The target was a glutathione S-transferase from Malpighiales, with the sequence: MAGDQVTLLDLWASPFGMRVRIALAEKGVKYEYSEQDLWNKGALLLQMNPVHKKIPVLVDDGKPVCESLIIVQYIDEVWKDKAPLLSSDPCERAQSRFWADFVDKKLYEIGKKIYTTEGDDQEAAKKDFIGSLQV

The starting design was a 90-residue minibinder: GLSLFPSFLKKFKKIFPGINLKFIAILVGGFSPDPSKALSKINRIFFLIEDNDDLSDDEKKELKKEFKKYSKEAKKYRKKYQKDIIKILK

Structure prediction before any mutation:
Amino acid sequence: MAGDQVTLLDLWASPFGMRVRIALAEKGVKYEYSEQDLWNKGALLLQMNPVHKKIPVLVDDGKPVCESLIIVQYIDEVWKDKAPLLSSDPCERAQSRFWADFVDKKLYEIGKKIYTTEGDDQEAAKKDFIGSLQV
Amino acid sequence: GLSLFPSFLKKFKKIFPGINLKFIAILVGGFSPDPSKALSKINRIFFLIEDNDDLSDDEKKELKKEFKKYSKEAKKYRKKYQKDIIKILK
């Protein structure tokens, strides 16, 4: 049954894992936190996400849910009465998912550049990230 | 840090009043646009390992050593940032 046993396979450093941790906290969901080994991915992670072999993975009653955007929406559906994240209205729901797609494609590409560059390139990326937050 | 995040949410709410800002804030909240030096080092290494299957054993060994060096300070920053995002969501 959904929500009976919740485990999060995660890495503390992951910004994508942080999305799931915040969503679970907002819902007040009790879960087991399972820190994965960045340097040697364990058998459980490879079993639960064999396609991408990446965290975060939410294991709900032994069933894996992969991809942070999908996981946050899954959490919202299972615990729908606490801190709702998405509307049940189809148009409002679609609009929210559009902006989620915008965030994943644009802001996270720019933010990832902040972490993977240095010097003038990094400073330019920081300015781009701040500028993109101005809608 | 987070000083621009509340301003972003105000503008977004004004333009799209029917959108639940918690959902968007959670998705954006994974990033630190002005990271500490330690967090910058940690996240750079994280993405290098996650995005590359062809790193040599020697490269991984040096990255692991550097990752350990900055972990304590970066974890502390990451925990505070997570708490601050949750406070903004209230």

The site was broad and largely hydrophobic. The binder's first two helices lay against the target's L69, L85, W99 and L133, and the following loop reached its Y115 and F129. Helices 3 and 4 covered the target's W12, M18, L38 and W39. All structures and all shifts in binding came from computation, and none from experiment. Each step made several replacements in the incumbent, the best design so far.

The first step was K22R/V28A/Q82A. In the binder, K22 formed a salt bridge with target E26, V28 touched target V103 and L133, and Q82 met target M18 and hydrogen-bonded to R21. The variant ranked lower. Arginine kept the bridge, but both alanines only grazed the target, suggesting that the loss came from shortening these side chains.

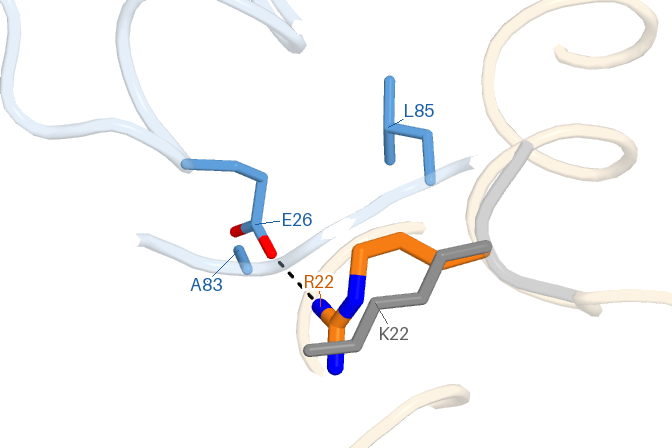
K22R is shown with the old side chain in gray, the new in orange, and target E26, A83 and L85 in blue. These views use one predicted model apiece and draw its polar contacts as dashes; the description keeps to bonds found in a majority of the models.

I19N/G29W/R44L altered residues that only brushed the target: I19 at S96 and W99, G29 at M18, and R44 at Y115 and T116. It was predicted to impair binding severely. No reliable complex emerged, so contacts could not explain the result, although tryptophan may have been too bulky for a loop position held by glycine.

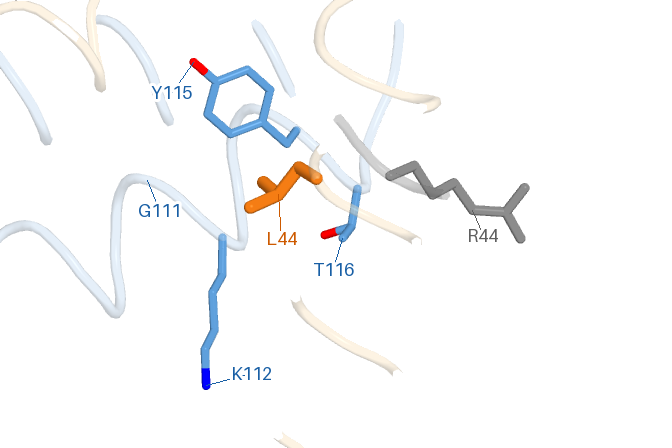
R44L is shown beside target G111, K112, Y115 and T116.

Next came G18M/P35M/F46V. Binder G18 lay near target E92, P35 touched target I114 and Y115, and F46 rested on target L11, A13, S14 and L38. The set was predicted to be harmless, and the incumbent stayed. The methionines met target E92 and Y115, while valine gave up most of the ring's contacts. Either that ring was dispensable or other gains offset its loss.

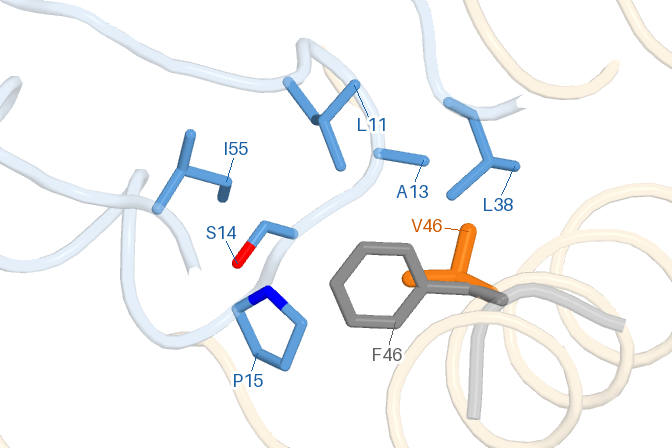
F46V is shown among target L11, A13, S14 and L38.

F8R/F31M/F46V paired the same valine with changes at F8, which touched target L133, and at F31, a loop residue against target Y108, G111 and F129. This combination was expected to reduce affinity. Arginine made little contact, and methionine shifted toward target P15 and L107 while keeping F129. Since F46V had been tolerated, losing one of the other rings was the likelier cause.

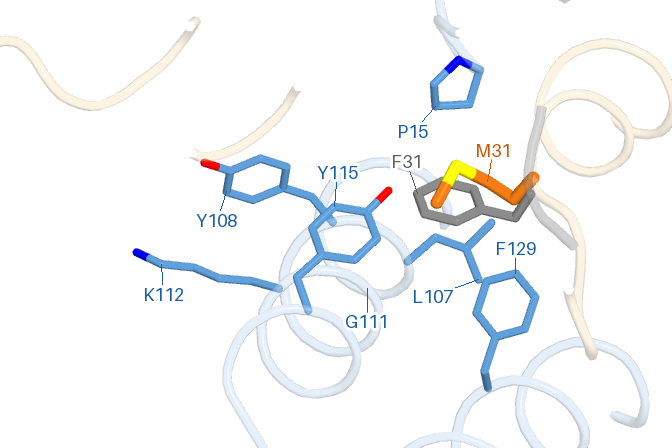
F31M is shown with target P15, L107, Y108 and F129.

F23L/I26L/F31K changed that loop ring together with helix 2, where F23 sat among target L69, V72, Q73, L85, L86, S96 and A100, and I26 met target R19, I22, A23 and L85. The variant was far inferior by the score and could not be placed reliably. A less fully occupied pocket and a charge on a nonpolar patch were both plausible causes.

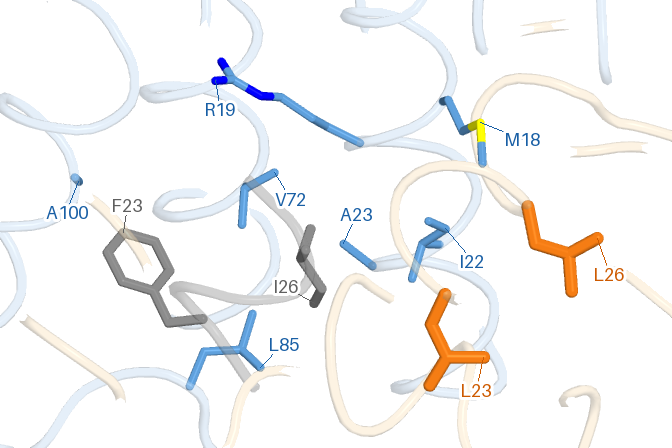
F23L/I26L is shown laid onto the incumbent's pose, near target R19, I22, V72 and L85.

L4A/F31Y/Q82E replaced L4, which touched target I130, along with the loop ring beside target Y108 and the glutamine bonded to target R21. It ranked level with the incumbent and was not retained. Alanine lost contact, tyrosine kept target Y108 and F129, and glutamate formed a salt bridge with target R21. Position 31 thus appeared to accept another aromatic residue, while the new charge pair brought no net gain in this company.

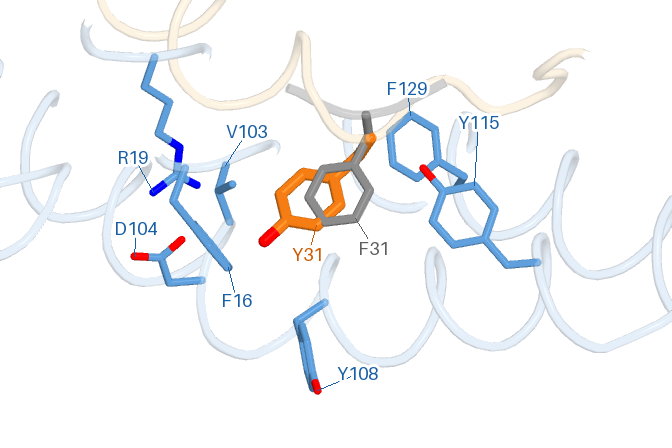
F31Y is shown with target Y108, Y115 and F129.

In N20S/F23L/L27A, the pocket phenylalanine was again replaced. Binder N20 hydrogen-bonded to the backbone of target P84, and L27 lay against target R19, L69 and A100. This variant ranked far lower, with no dependable model of the complex. The recurrence of F23L cast suspicion on it, though it was never tested alone and L27A also removed nonpolar bulk from helix 2.

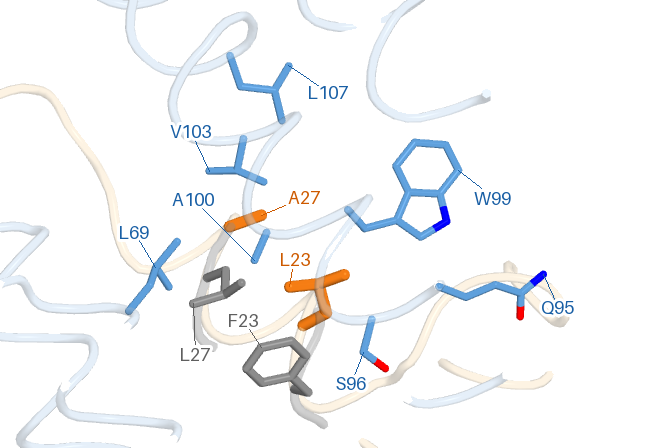
F23L/L27A is shown near target L69, S96, W99 and A100.

F8G/L27F/R78S revisited L27 and the ring on target L133, and also changed R78, which rested on target M18. Predicted binding was essentially unchanged, so the incumbent remained. F27 kept the leucine's contacts and added target S68, V72 and D104, glycine hardly reached target L133, and serine met target W12. There was apparently room for a ring at position 27 and little need for one at position 8, which pointed toward F31M in the earlier loss.

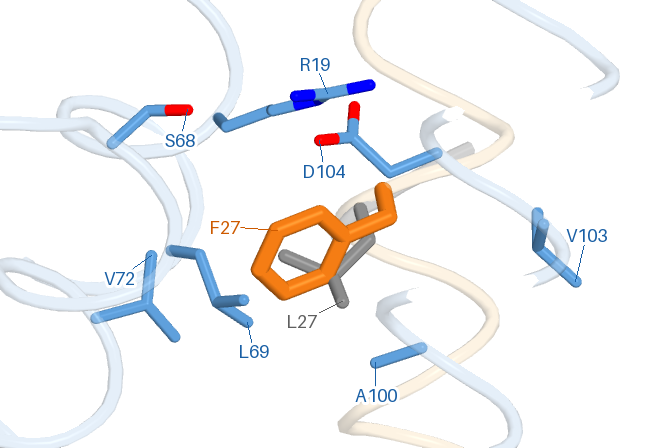
L27F is shown among target R19, S68, L69, V72, A100 and D104.

The following step was R44F/F67V/Q82Y. Binder R44 skimmed target Y115 and T116, F67 lay against target W12, L38 and W39, and Q82 bonded to target R21. Together the replacements were predicted to be harmful. F44 spread over target Y108, G111, K112 and Y115, and Y82 met target R21, I22 and A25 without the hydrogen bond, but V67 had no lasting contact. Uncovering the target's two tryptophans may have cost more than the new rings supplied.

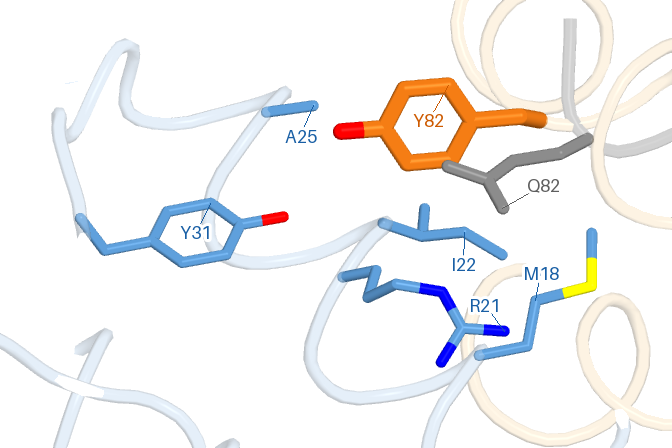
Q82Y is shown beside target M18, R21, I22 and A25.

F16Y/A74L/K75S concerned binder F16, in a loop on target W99, and A74 and K75, both in helix 4 against target W12. It was expected to reduce affinity sharply. Tyrosine stayed on target W99, leucine reached target W12 and A13, and serine kept only slight contact, while binder I42 left W12. These modest shifts did not explain so large a loss, although leucine may have crowded a spot suited to alanine.

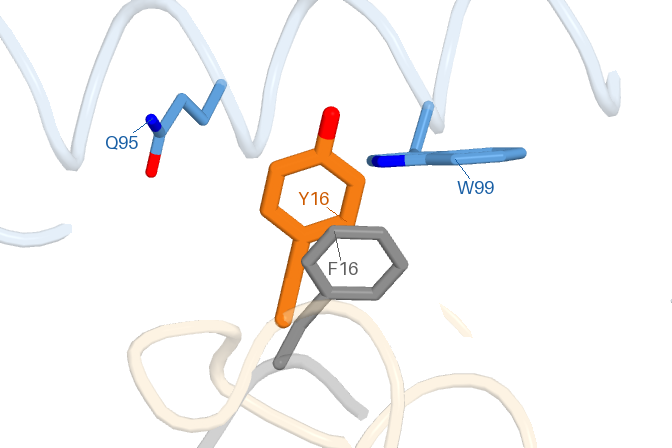
F16Y is shown next to target Q95 and W99.

G29P/R78N/Q82E changed residues around target M18, which G29 brushed and both R78 and Q82 rested on. This set was predicted to improve binding and became the incumbent. Proline met target I22, asparagine lay against target W12 and hydrogen-bonded to its backbone, and glutamate formed a salt bridge with target R21. Since Q82E had already appeared in a neutral step, the gain may have needed the new hydrogen bond or a loop stiffened by proline.

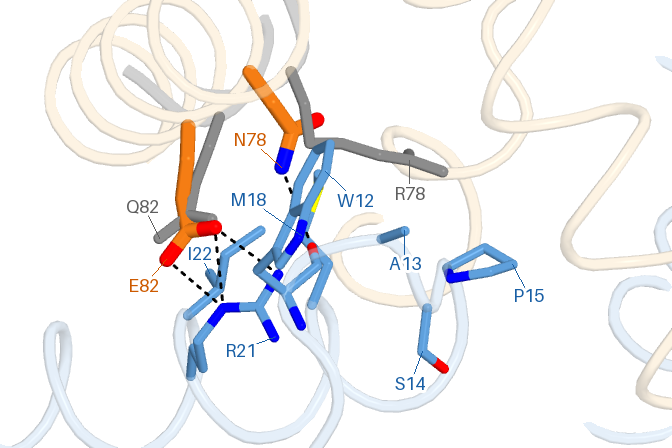
R78N/Q82E is shown with target W12, M18 and R21.

F8W/I19N/D51R was made in this new background. There F8 touched target L133, I19 touched target S96, and D51 paired with target K54 and K112 while hydrogen-bonding to Y108. The variant was equivalent by the score and was set aside. Tryptophan held target L133, asparagine lost contact, and arginine only grazed target Y108. The lost salt bridges may have been worth little near solvent, or were offset by one gained between binder D34 and target K126.

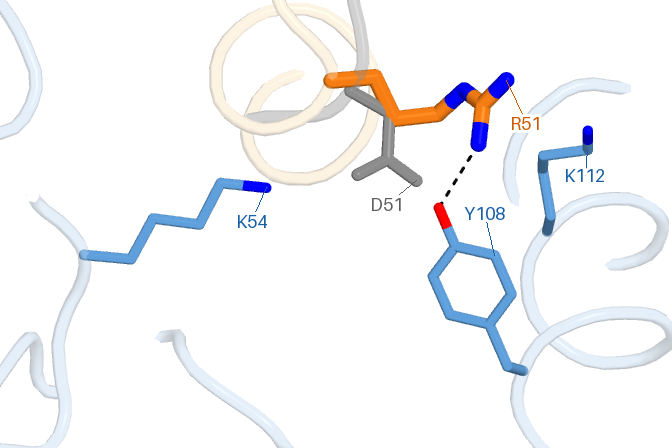
D51R is shown near target K54, Y108 and K112.

In K22H/I26V/F47M, the outgoing K22 paired with target E26, I26 lay against target R19, I22, A23 and L85, and F47 covered target P15, K112 and Y115. The result was inferior by the score. Histidine lost the salt bridge, valine retained only target I22, and methionine no longer reached target P15. Each replacement thinned the interface, so any could have contributed.

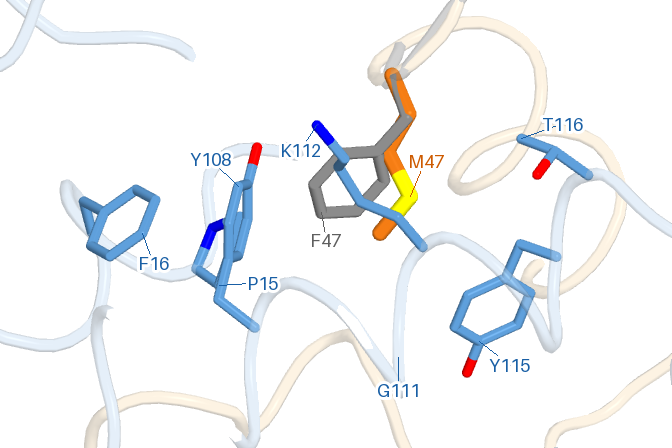
F47M is shown among target P15, K112 and Y115.

S32P/N43L/E50Y followed. Binder S32 formed a backbone hydrogen bond with target Y115, N43 rested on that same tyrosine, and E50 touched target L38. The variant was expected to enhance affinity and took over as the incumbent. Proline preserved the hydrogen bond, leucine added target P15, and tyrosine lay against target F16 and K54. Binder F23 and F31 also gained backbone hydrogen bonds to target L85 and Y115, respectively. A firmer loop and a less polar helix 3 probably suited this ring-rich surface, though their shares could not be separated.

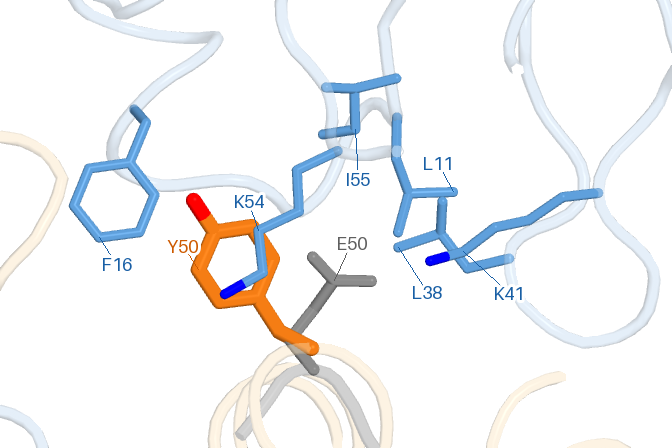
E50Y is shown with target F16, L38 and K54.

F12M/F23M/L89E involved F12 on target W99, F23 in its pocket, and L89, by then only lightly against target I22 and E26. It ranked lower than the new incumbent. Neither M12 nor E89 kept a stable contact, and M23 retained only target L86. This again suggested that a flexible aliphatic chain could not fill the pocket as the ring did, though the loss at position 12 may also have mattered.

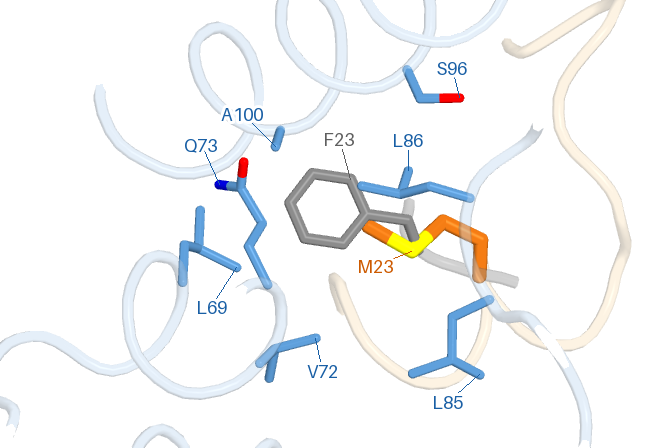
F23M is shown among target L69, V72, L85, L86 and A100.

In L4V/R44F/E82D, the outgoing L4 brushed target I130, R44 lay on target Y115, and E82 touched target M18 while pairing with R21. The set was predicted to impair binding. Valine met target I130 and phenylalanine met target T116, but aspartate lost the salt bridge. It carried the same charge as glutamate and was probably too short. R44F, present in both unfavorable steps that changed it to a ring, could not be excluded.

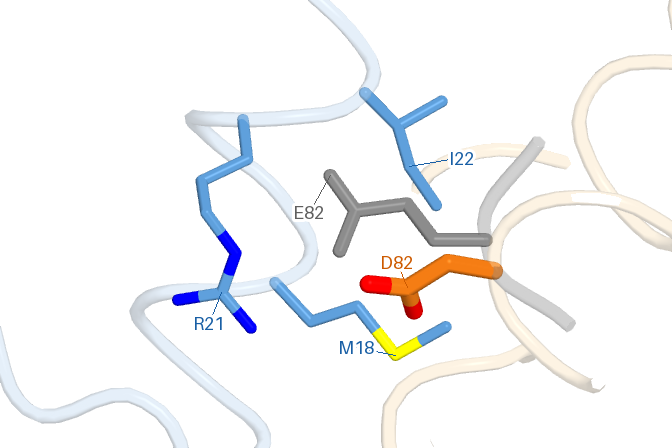
E82D is shown beside target M18, R21 and I22.

The best design therefore carried G29P/R78N/Q82E and S32P/N43L/E50Y. It ranked higher than the start and had a confidently predicted interface, with the sequence: GLSLFPSFLKKFKKIFPGINLKFIAILVPGFPPDPSKALSKILRIFFLIYDNDDLSDDEKKELKKEFKKYSKEAKKYNKKYEKDIIKILK

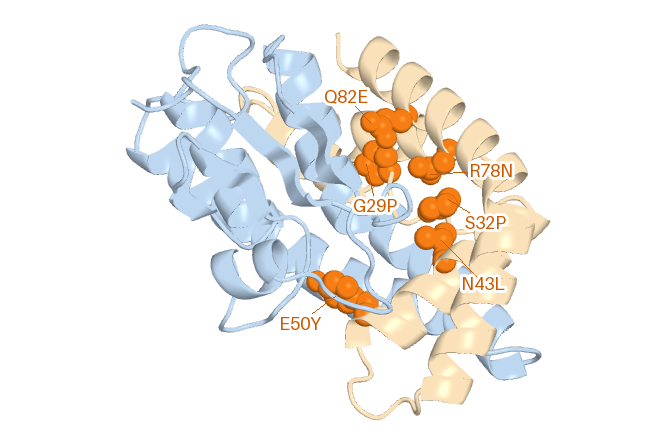
The final complex is shown with the target pale blue, the binder pale orange, and the side chains that differ from the start as orange spheres.

Overall, the predictions favored a binder anchored by helix 2, with phenylalanine at 23 in the pocket around target L69 and L85, large nonpolar residues at 26 and 27, and a positive charge at 22 facing target E26. In the next loop they favored an aromatic residue at 31 and prolines at 29 and 32. Helix 3 did best with L43, F47 and Y50 around target P15, F16 and Y115. Helix 4 did best with F67 against the target's W12 and W39, N78 bonded to the W12 backbone, and a glutamate at 82 long enough to reach target R21. Binder positions 4, 8 and 51 seemed more permissive. Because replacements always came in groups, these preferences remained inferences. The predictions disfavored sets that removed the rings at 23, 31 or 67, shortened 26, 27 or 82, or introduced a bulky side chain at 29 or 74.